# Editing a nanobody against an archaeal DUF424 protein

The target is a DUF424 family protein from Archaea: MDNILIRVHESYRWVVAVCDTDVFGRKLVDSGVGSRQSAVEGQEGESRRVLDVSGDFFKGEEFNEIEARGEIVRCANEDATFNFVGKDSVELAKELGIVKDEGVMEIEGVPVALVLL

The starting binder is a nanobody: QVQLQESGGGLVQAGGSLRLSCAASGGTFPPYPMGWFRQAPGKEREFVAASYRNSPLTYYADSVRGRFTISRDNAKNTVYLEMNSLKPEDTAVYYCAAPPRYTLRVLEPSDYAFWGQGTQVTVSS

The two are predicted to dock like this:
Amino acid sequence: MDNILIRVHESYRWVVAVCDTDVFGRKLVDSGVGSRQSAVEGQEGESRRVLDVSGDFFKGEEFNEIEARGEIVRCANEDATFNFVGKDSVELAKELGIVKDEGVMEIEGVPVALVLL
Amino acid sequence: QVQLQESGGGLVQAGGSLRLSCAASGGTFPPYPMGWFRQAPGKEREFVAASYRNSPLTYYADSVRGRFTISRDNAKNTVYLEMNSLKPEDTAVYYCAAPPRYTLRVLEPSDYAFWGQGTQVTVSS
Repeated sequence: MDNILIRVHESYRWVVAVCDTDVFGRKLVDSGVGSRQSAVEGQEGESRRVLDVSGDFFKGEEFNEIEARGEIVRCANEDATFNFVGKDSVELAKELGIVKDEGVMEIEGVPVALVLL
Repeated sequence: QVQLQESGGGLVQAGGSLRLSCAASGGTFPPYPMGWFRQAPGKEREFVAASYRNSPLTYYADSVRGRFTISRDNAKNTVYLEMNSLKPEDTAVYYCAAPPRYTLRVLEPSDYAFWGQGTQVTVSS
């Protein structure tokens, strides 16, 4: 896999932003179809999702696959929450057992997985 | 306990803009999601927009998508609703709200326990 970006926000509870380098800089906007079994637990309705991948939240350092696995596991051990955006980032989260297939959504064809609890 | 205070409402012509603010006080700004709702006379309170503290993912009602933007300033314990291209049908009392506990559910009034007193927005034709 190509390098991915990881940013750790050390706030009240760690918030870890992980995205593919080729997704960074985009704003993802739902075109009118949301998942009825949304990865955000049980939410359905007439709403539109917007995910901004262009700002400081995802502006992280580049990690290769080995480095990224270590950093993500370190953060998970600290009881962090996660935002994973992009094919490579989401696949890594699934391989590490942090996210299941049912927890993956798509916005503009980009895989997104949120571990916010 | 958390108290929520909306401001920024008023009278504006169709096509105009307003920025609503919701200041949280009486404790630390909660890590919870925050939502905006509105209620026109004789109608039920309806969802407008919601944000999470720990994700840039945001939700918008279909009726406001592309015109309204929710944002937050965690340092100021404040949530904003930027309203552009306002229409007469946006006329309502706007409420901000917070849930009673940490949750990912944001779309329904019943997901929320703390409500502000509301701010009137009136859009004239």

The site centres on a target strand, where binder T58 and Y60 form backbone hydrogen bonds with target V50 and R48. Nearby, the binder's CDR2 loop meets a largely hydrophobic surface that includes target L51, F57, F58 and L114, while CDR3 reaches the target's last residues, L116 and L117. Numbering is sequential along each chain and follows no antibody scheme.

Every structure and reported effect here is computed, not measured. Each variant is built on the best design so far, called the reference, and compared with it.

1. S55K and P56F change neighbouring CDR2 residues. Binder S55 hydrogen bonds to target N83 and touches L116, while P56 rests against target L51, F57 and F58. When both edits enter the reference, predicted binding is greatly weakened. No reliable pose emerges, but the larger side chains may crowd a closely fitted loop.

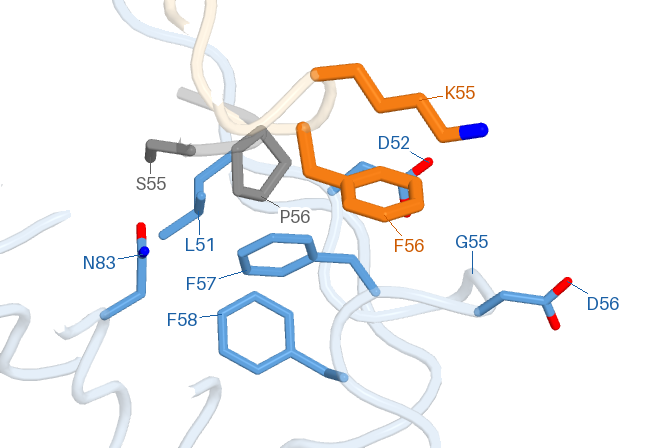
P56F and S55K overlaid on the earlier pose near target L51, F57, F58 and N83, with old side chains gray, new ones orange and target residues blue. Each close-up shows one of several predicted models, with close polar atoms joined by dashes; the discussion ignores those that don't recur across predictions.

2. L57G removes a side chain that lies against target R49, L51, M105 and L114, and R105Y replaces one that grazes target E41, G42 and Q43. This variant is predicted to bind far less strongly than the reference. Its placement is uncertain. Losing leucine's hydrophobic packing is the likelier cause, though the edits are not separated.

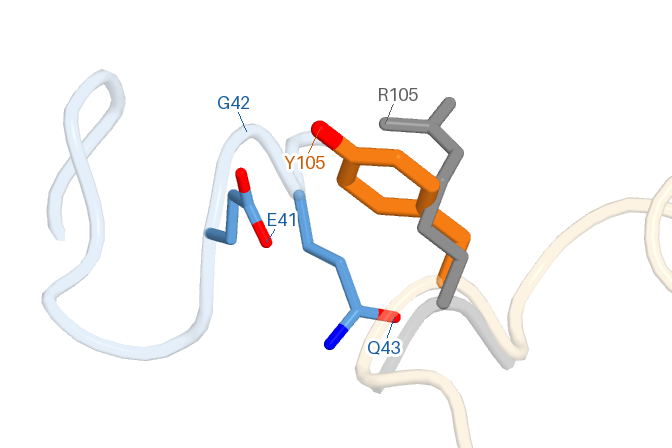
R105Y overlaid on the earlier pose, beside target E41, G42 and Q43.

3. L57F puts an aromatic ring in place of that same leucine, and L107I reshapes a CDR3 residue touching target Q43 and S47. The computed consequence is much worse binding. There is no dependable pose to inspect, but hydrophobic character alone may not be enough at binder position 57.

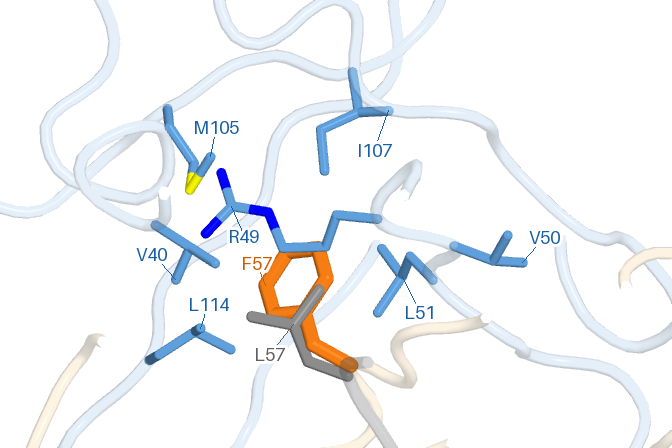
L57F among target R49, L51, M105 and L114.

4. Y59S removes a ring lying against target R49, while L107Y enlarges the residue beside target Q43 and S47. With these edits, modelled binding falls sharply. Both new side chains only brush the target, and binder Y52 and S55 lose their packing against target L116. Serine probably cannot replace the broad face that tyrosine offers the arginine.

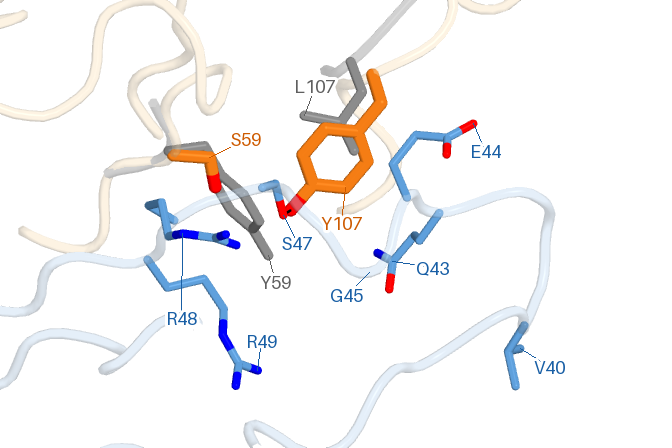
L107Y and Y59S near target Q43, E44, S47, R48 and R49.

5. T58M replaces a threonine that bonds to the backbone of target V50 through both its own backbone and its hydroxyl. L107H changes the leucine against target Q43 and S47. The variant appears, in the prediction, to bind less strongly. Methionine keeps only the backbone bond and histidine finds no lasting contact, so either loss could contribute.

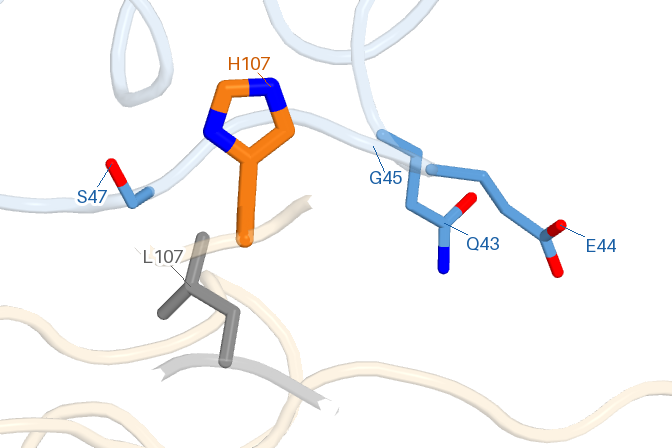
L107H beside target Q43, E44, G45 and S47.

6. N54W replaces a residue that touches target V15 and L116 and hydrogen bonds to N83 and L116. R105S shortens the arginine skimming target E41 to Q43. The predicted result is that binding worsens. Tryptophan keeps target V15 and N83 and reaches T81 but gives up L116, while binder S105 has no stable partner and L107 loses target Q43. The added bulk apparently does not repay those losses.

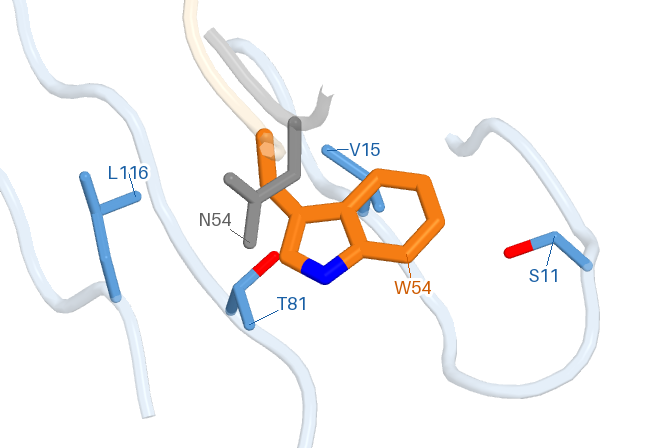
N54W near target S11, V15, T81 and L116.

7. P56I changes the proline against target L51, F57 and F58, and Y102G removes a ring lying on target L116 and L117. When the pair is introduced, predicted binding drops steeply. Isoleucine keeps proline's partners and adds a backbone bond to target D52, while glycine only grazes target L117. Binder R53 and Y59 gain contacts, but N54 loses target V15, and both N54 and S55 lose their bonds to target N83. Proline may help hold the loop in register.

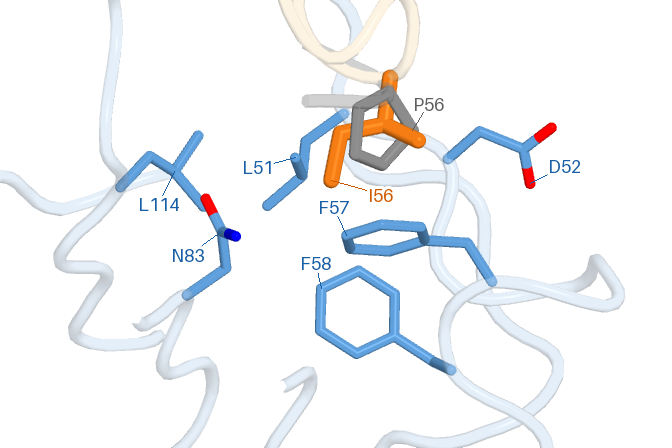
P56I among target L51, D52, F57, F58 and N83.

8. Y52F takes the hydroxyl from a ring touching target L116, and P56W replaces the proline beside target L51, F57 and F58. This variant is expected to bind far more weakly than the reference. It has no convincing placement, and tryptophan's bulk is a more plausible cause than the missing hydroxyl.

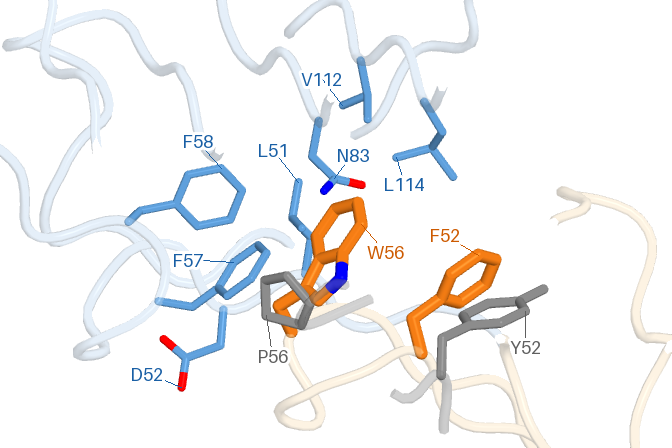
P56W and Y52F near target L51, F57, F58 and L114.

9. N54D puts a negative charge on the residue contacting target V15, N83 and L116, and T58L removes the hydroxyl bonded to target V50. The computed consequence is improved binding, and this variant becomes the reference. Aspartate keeps target V15 and N83, trading L116 for packing on Y12 and T81 and a hydrogen bond to Y12. Leucine retains the backbone bond to target V50. A carboxylate is a good hydrogen bond acceptor, which may explain the gain, but the edits share the credit.

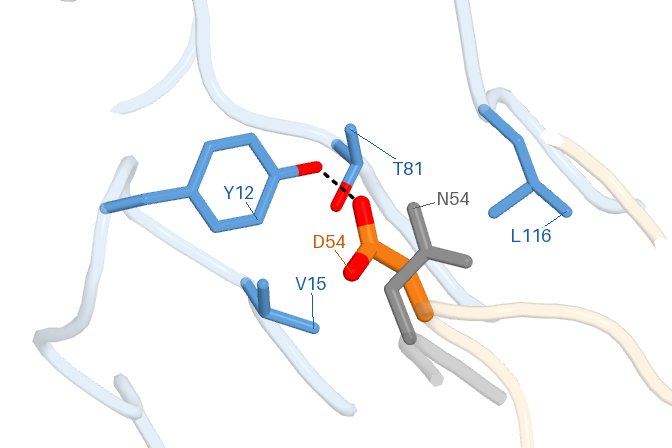
N54D near target Y12, V15, T81 and L116.

10. P56G strips away the ring touching target L51, F57 and F58, while Y102F trims the tyrosine on target L116 and L117. Added to the new reference, they greatly weaken predicted binding and leave the pose unresolved. Glycine cannot crowd the site, so lost packing and a looser backbone are likelier explanations.

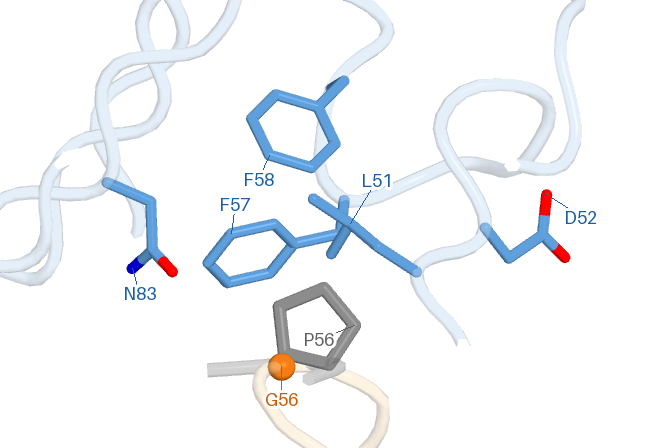
P56G overlaid on the earlier pose, near target L51, F57 and F58.

11. Y102S shrinks the residue on target L116 and L117, and L107V shortens a leucine that has no persistent contact in this reference. The variant is predicted to bind about as strongly, and neither edit is kept. Serine lightly touches target L117, valine skims target G42 and S47, and binder L104 and V106 pick up target Q43. Either the ring is dispensable or these contacts offset its loss.

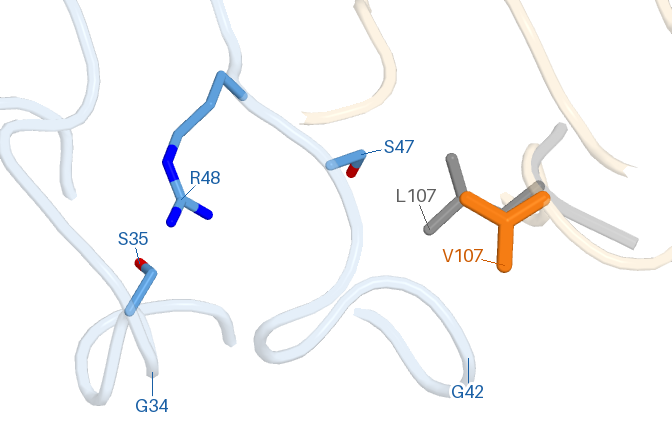
L107V near target G42, S47 and R48.

12. D54N restores asparagine where aspartate contacts target Y12, V15, T81 and N83. E108N changes a CDR3 residue with no regular partner. The modelled result is worse binding. Asparagine holds target V15 and N83 but loses Y12 and T81, and binder N108 remains unengaged. This supports a role for aspartate, although an indirect effect of E108N is possible.

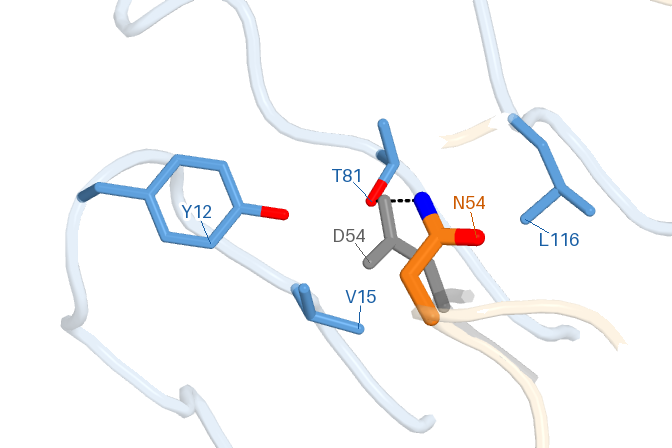
D54N near target Y12, V15, T81 and L116.

13. R53K alters an arginine now resting on target Y12, and L57Y replaces the leucine among target R49, L51, M105 and L114. When both are introduced, computed binding is much weaker, with no trustworthy pose. Tyrosine may be too large and polar for leucine's place, though lysine could also contribute.

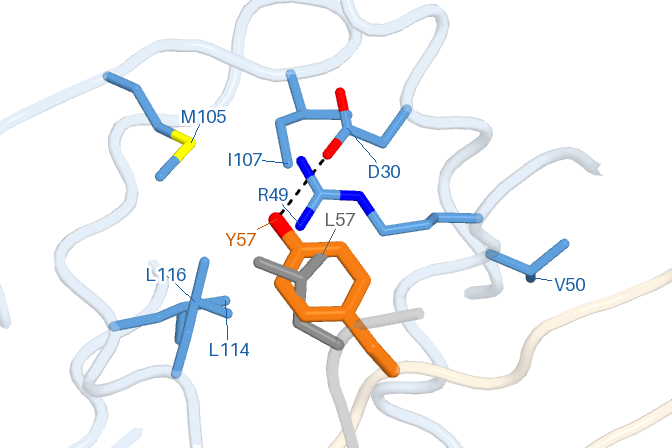
L57Y among target R49, M105, I107 and L114.

14. P56S puts a small polar residue where proline meets target L51, F57 and F58. L58I changes the branching of the residue whose backbone pairs with target V50. In the prediction, this variant binds far less strongly and cannot be placed with confidence. Serine probably supplies neither proline's rigidity nor its nonpolar surface.

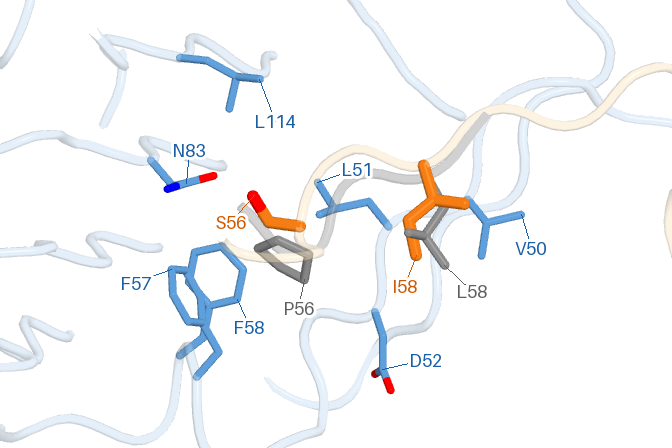
P56S and L58I overlaid on the earlier pose, near target V50, L51, F57 and F58.

15. P30R changes a CDR1 residue with no sustained target contact, and L57F again replaces the leucine against target R49, L51, M105 and L114. The predicted consequence is a large loss of binding, with no reliable pose. L57F has now fared badly alongside two different edits, suggesting that the ring itself fits poorly.

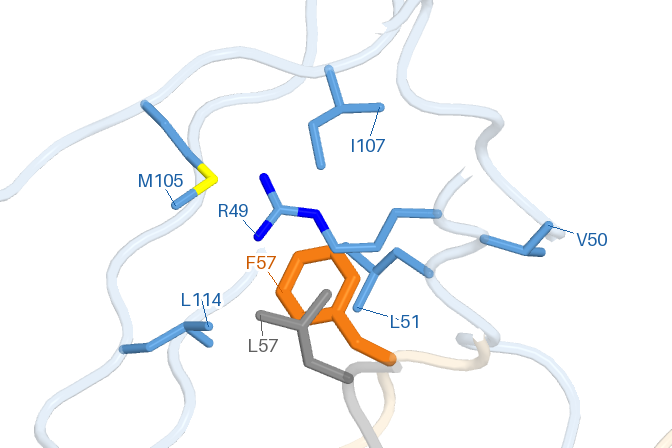
L57F beside target R49, L51, M105 and L114.

16. L58T restores threonine at the backbone pairing with target V50, and P100R changes a CDR3 proline that has no settled contact. With both in the reference, predicted binding weakens. Threonine regains its extra hydrogen bond to target V50 and arginine finds no steady partner, so the contacts do not explain the result.

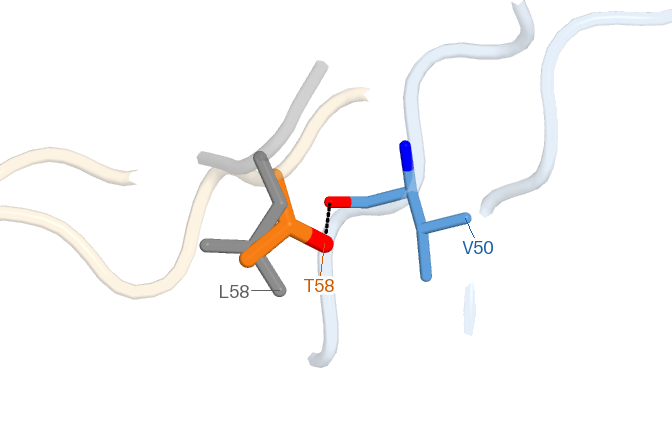
L58T beside target V50.

17. Y32S changes a CDR1 tyrosine with no consistent target contact, and Y102S replaces the ring on target L116 and L117. This variant is predicted to bind more strongly and becomes the reference. Binder S32 remains unengaged, while S102 touches target L116 and hydrogen bonds to the backbone of L117. That bond may help, but Y102S brings neither the bond nor a gain in variant 11, so the accompanying edit appears to matter.

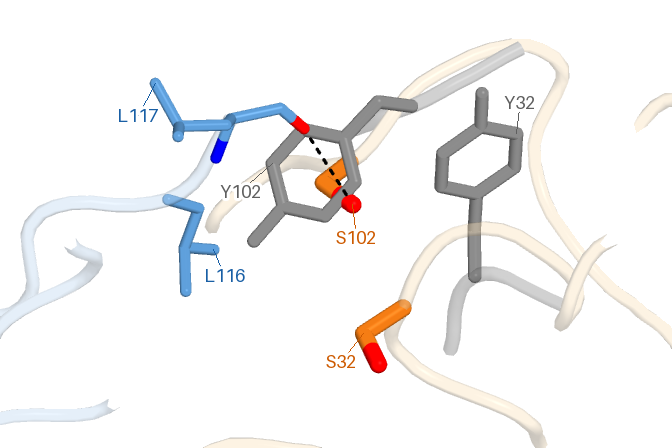
Y102S and Y32S, shown with target L116 and L117.

The best design overall is variant 17, which carries Y32S, N54D, T58L and Y102S and is predicted to bind far better than the starting nanobody: QVQLQESGGGLVQAGGSLRLSCAASGGTFPPSPMGWFRQAPGKEREFVAASYRDSPLLYYADSVRGRFTISRDNAKNTVYLEMNSLKPEDTAVYYCAAPPRSTLRVLEPSDYAFWGQGTQVTVSS

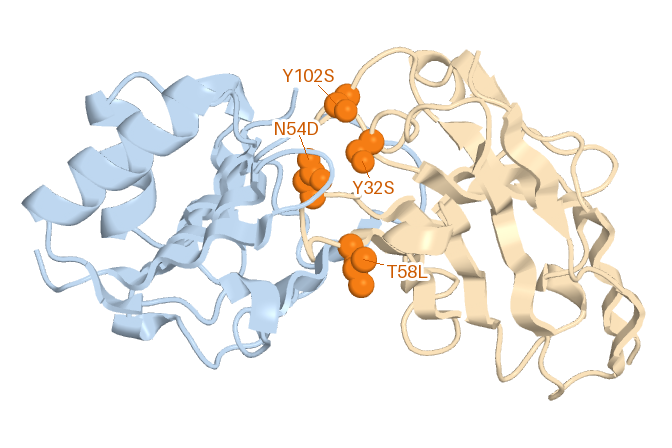
The final complex, with the target pale blue, the binder pale orange and side chains that differ from the start as orange spheres.

For this target, the predictions favor a closely fitted CDR2, with proline at binder position 56 against target L51, F57 and F58, and leucine at 57 against target L51, M105 and L114. Every variant that changes either one fares far worse, though always with a second edit. Compact, nonpolar side chains of the original shape seem to suit this surface.

Beside that core, they favor small polar residues: aspartate at binder position 54, which hydrogen bonds to target Y12 and T81 in the final design, and serine at 55, which bonds to target N83. Along the target strand, the best design keeps backbone pairing through binder L58 and Y60, the ring of Y59 against target R49, and a salt bridge from framework D62 to target R48. Position 58 can do without a hydroxyl, although leucine's own contribution is unresolved, and Y60 and D62 are untested.

CDR3 seems more adaptable, and a serine at binder position 102 that reaches the backbone of target L117 can stand in for an aromatic ring. The changes the predictions most consistently disfavor are replacing binder P56 and putting glycine or an aromatic residue at binder position 57.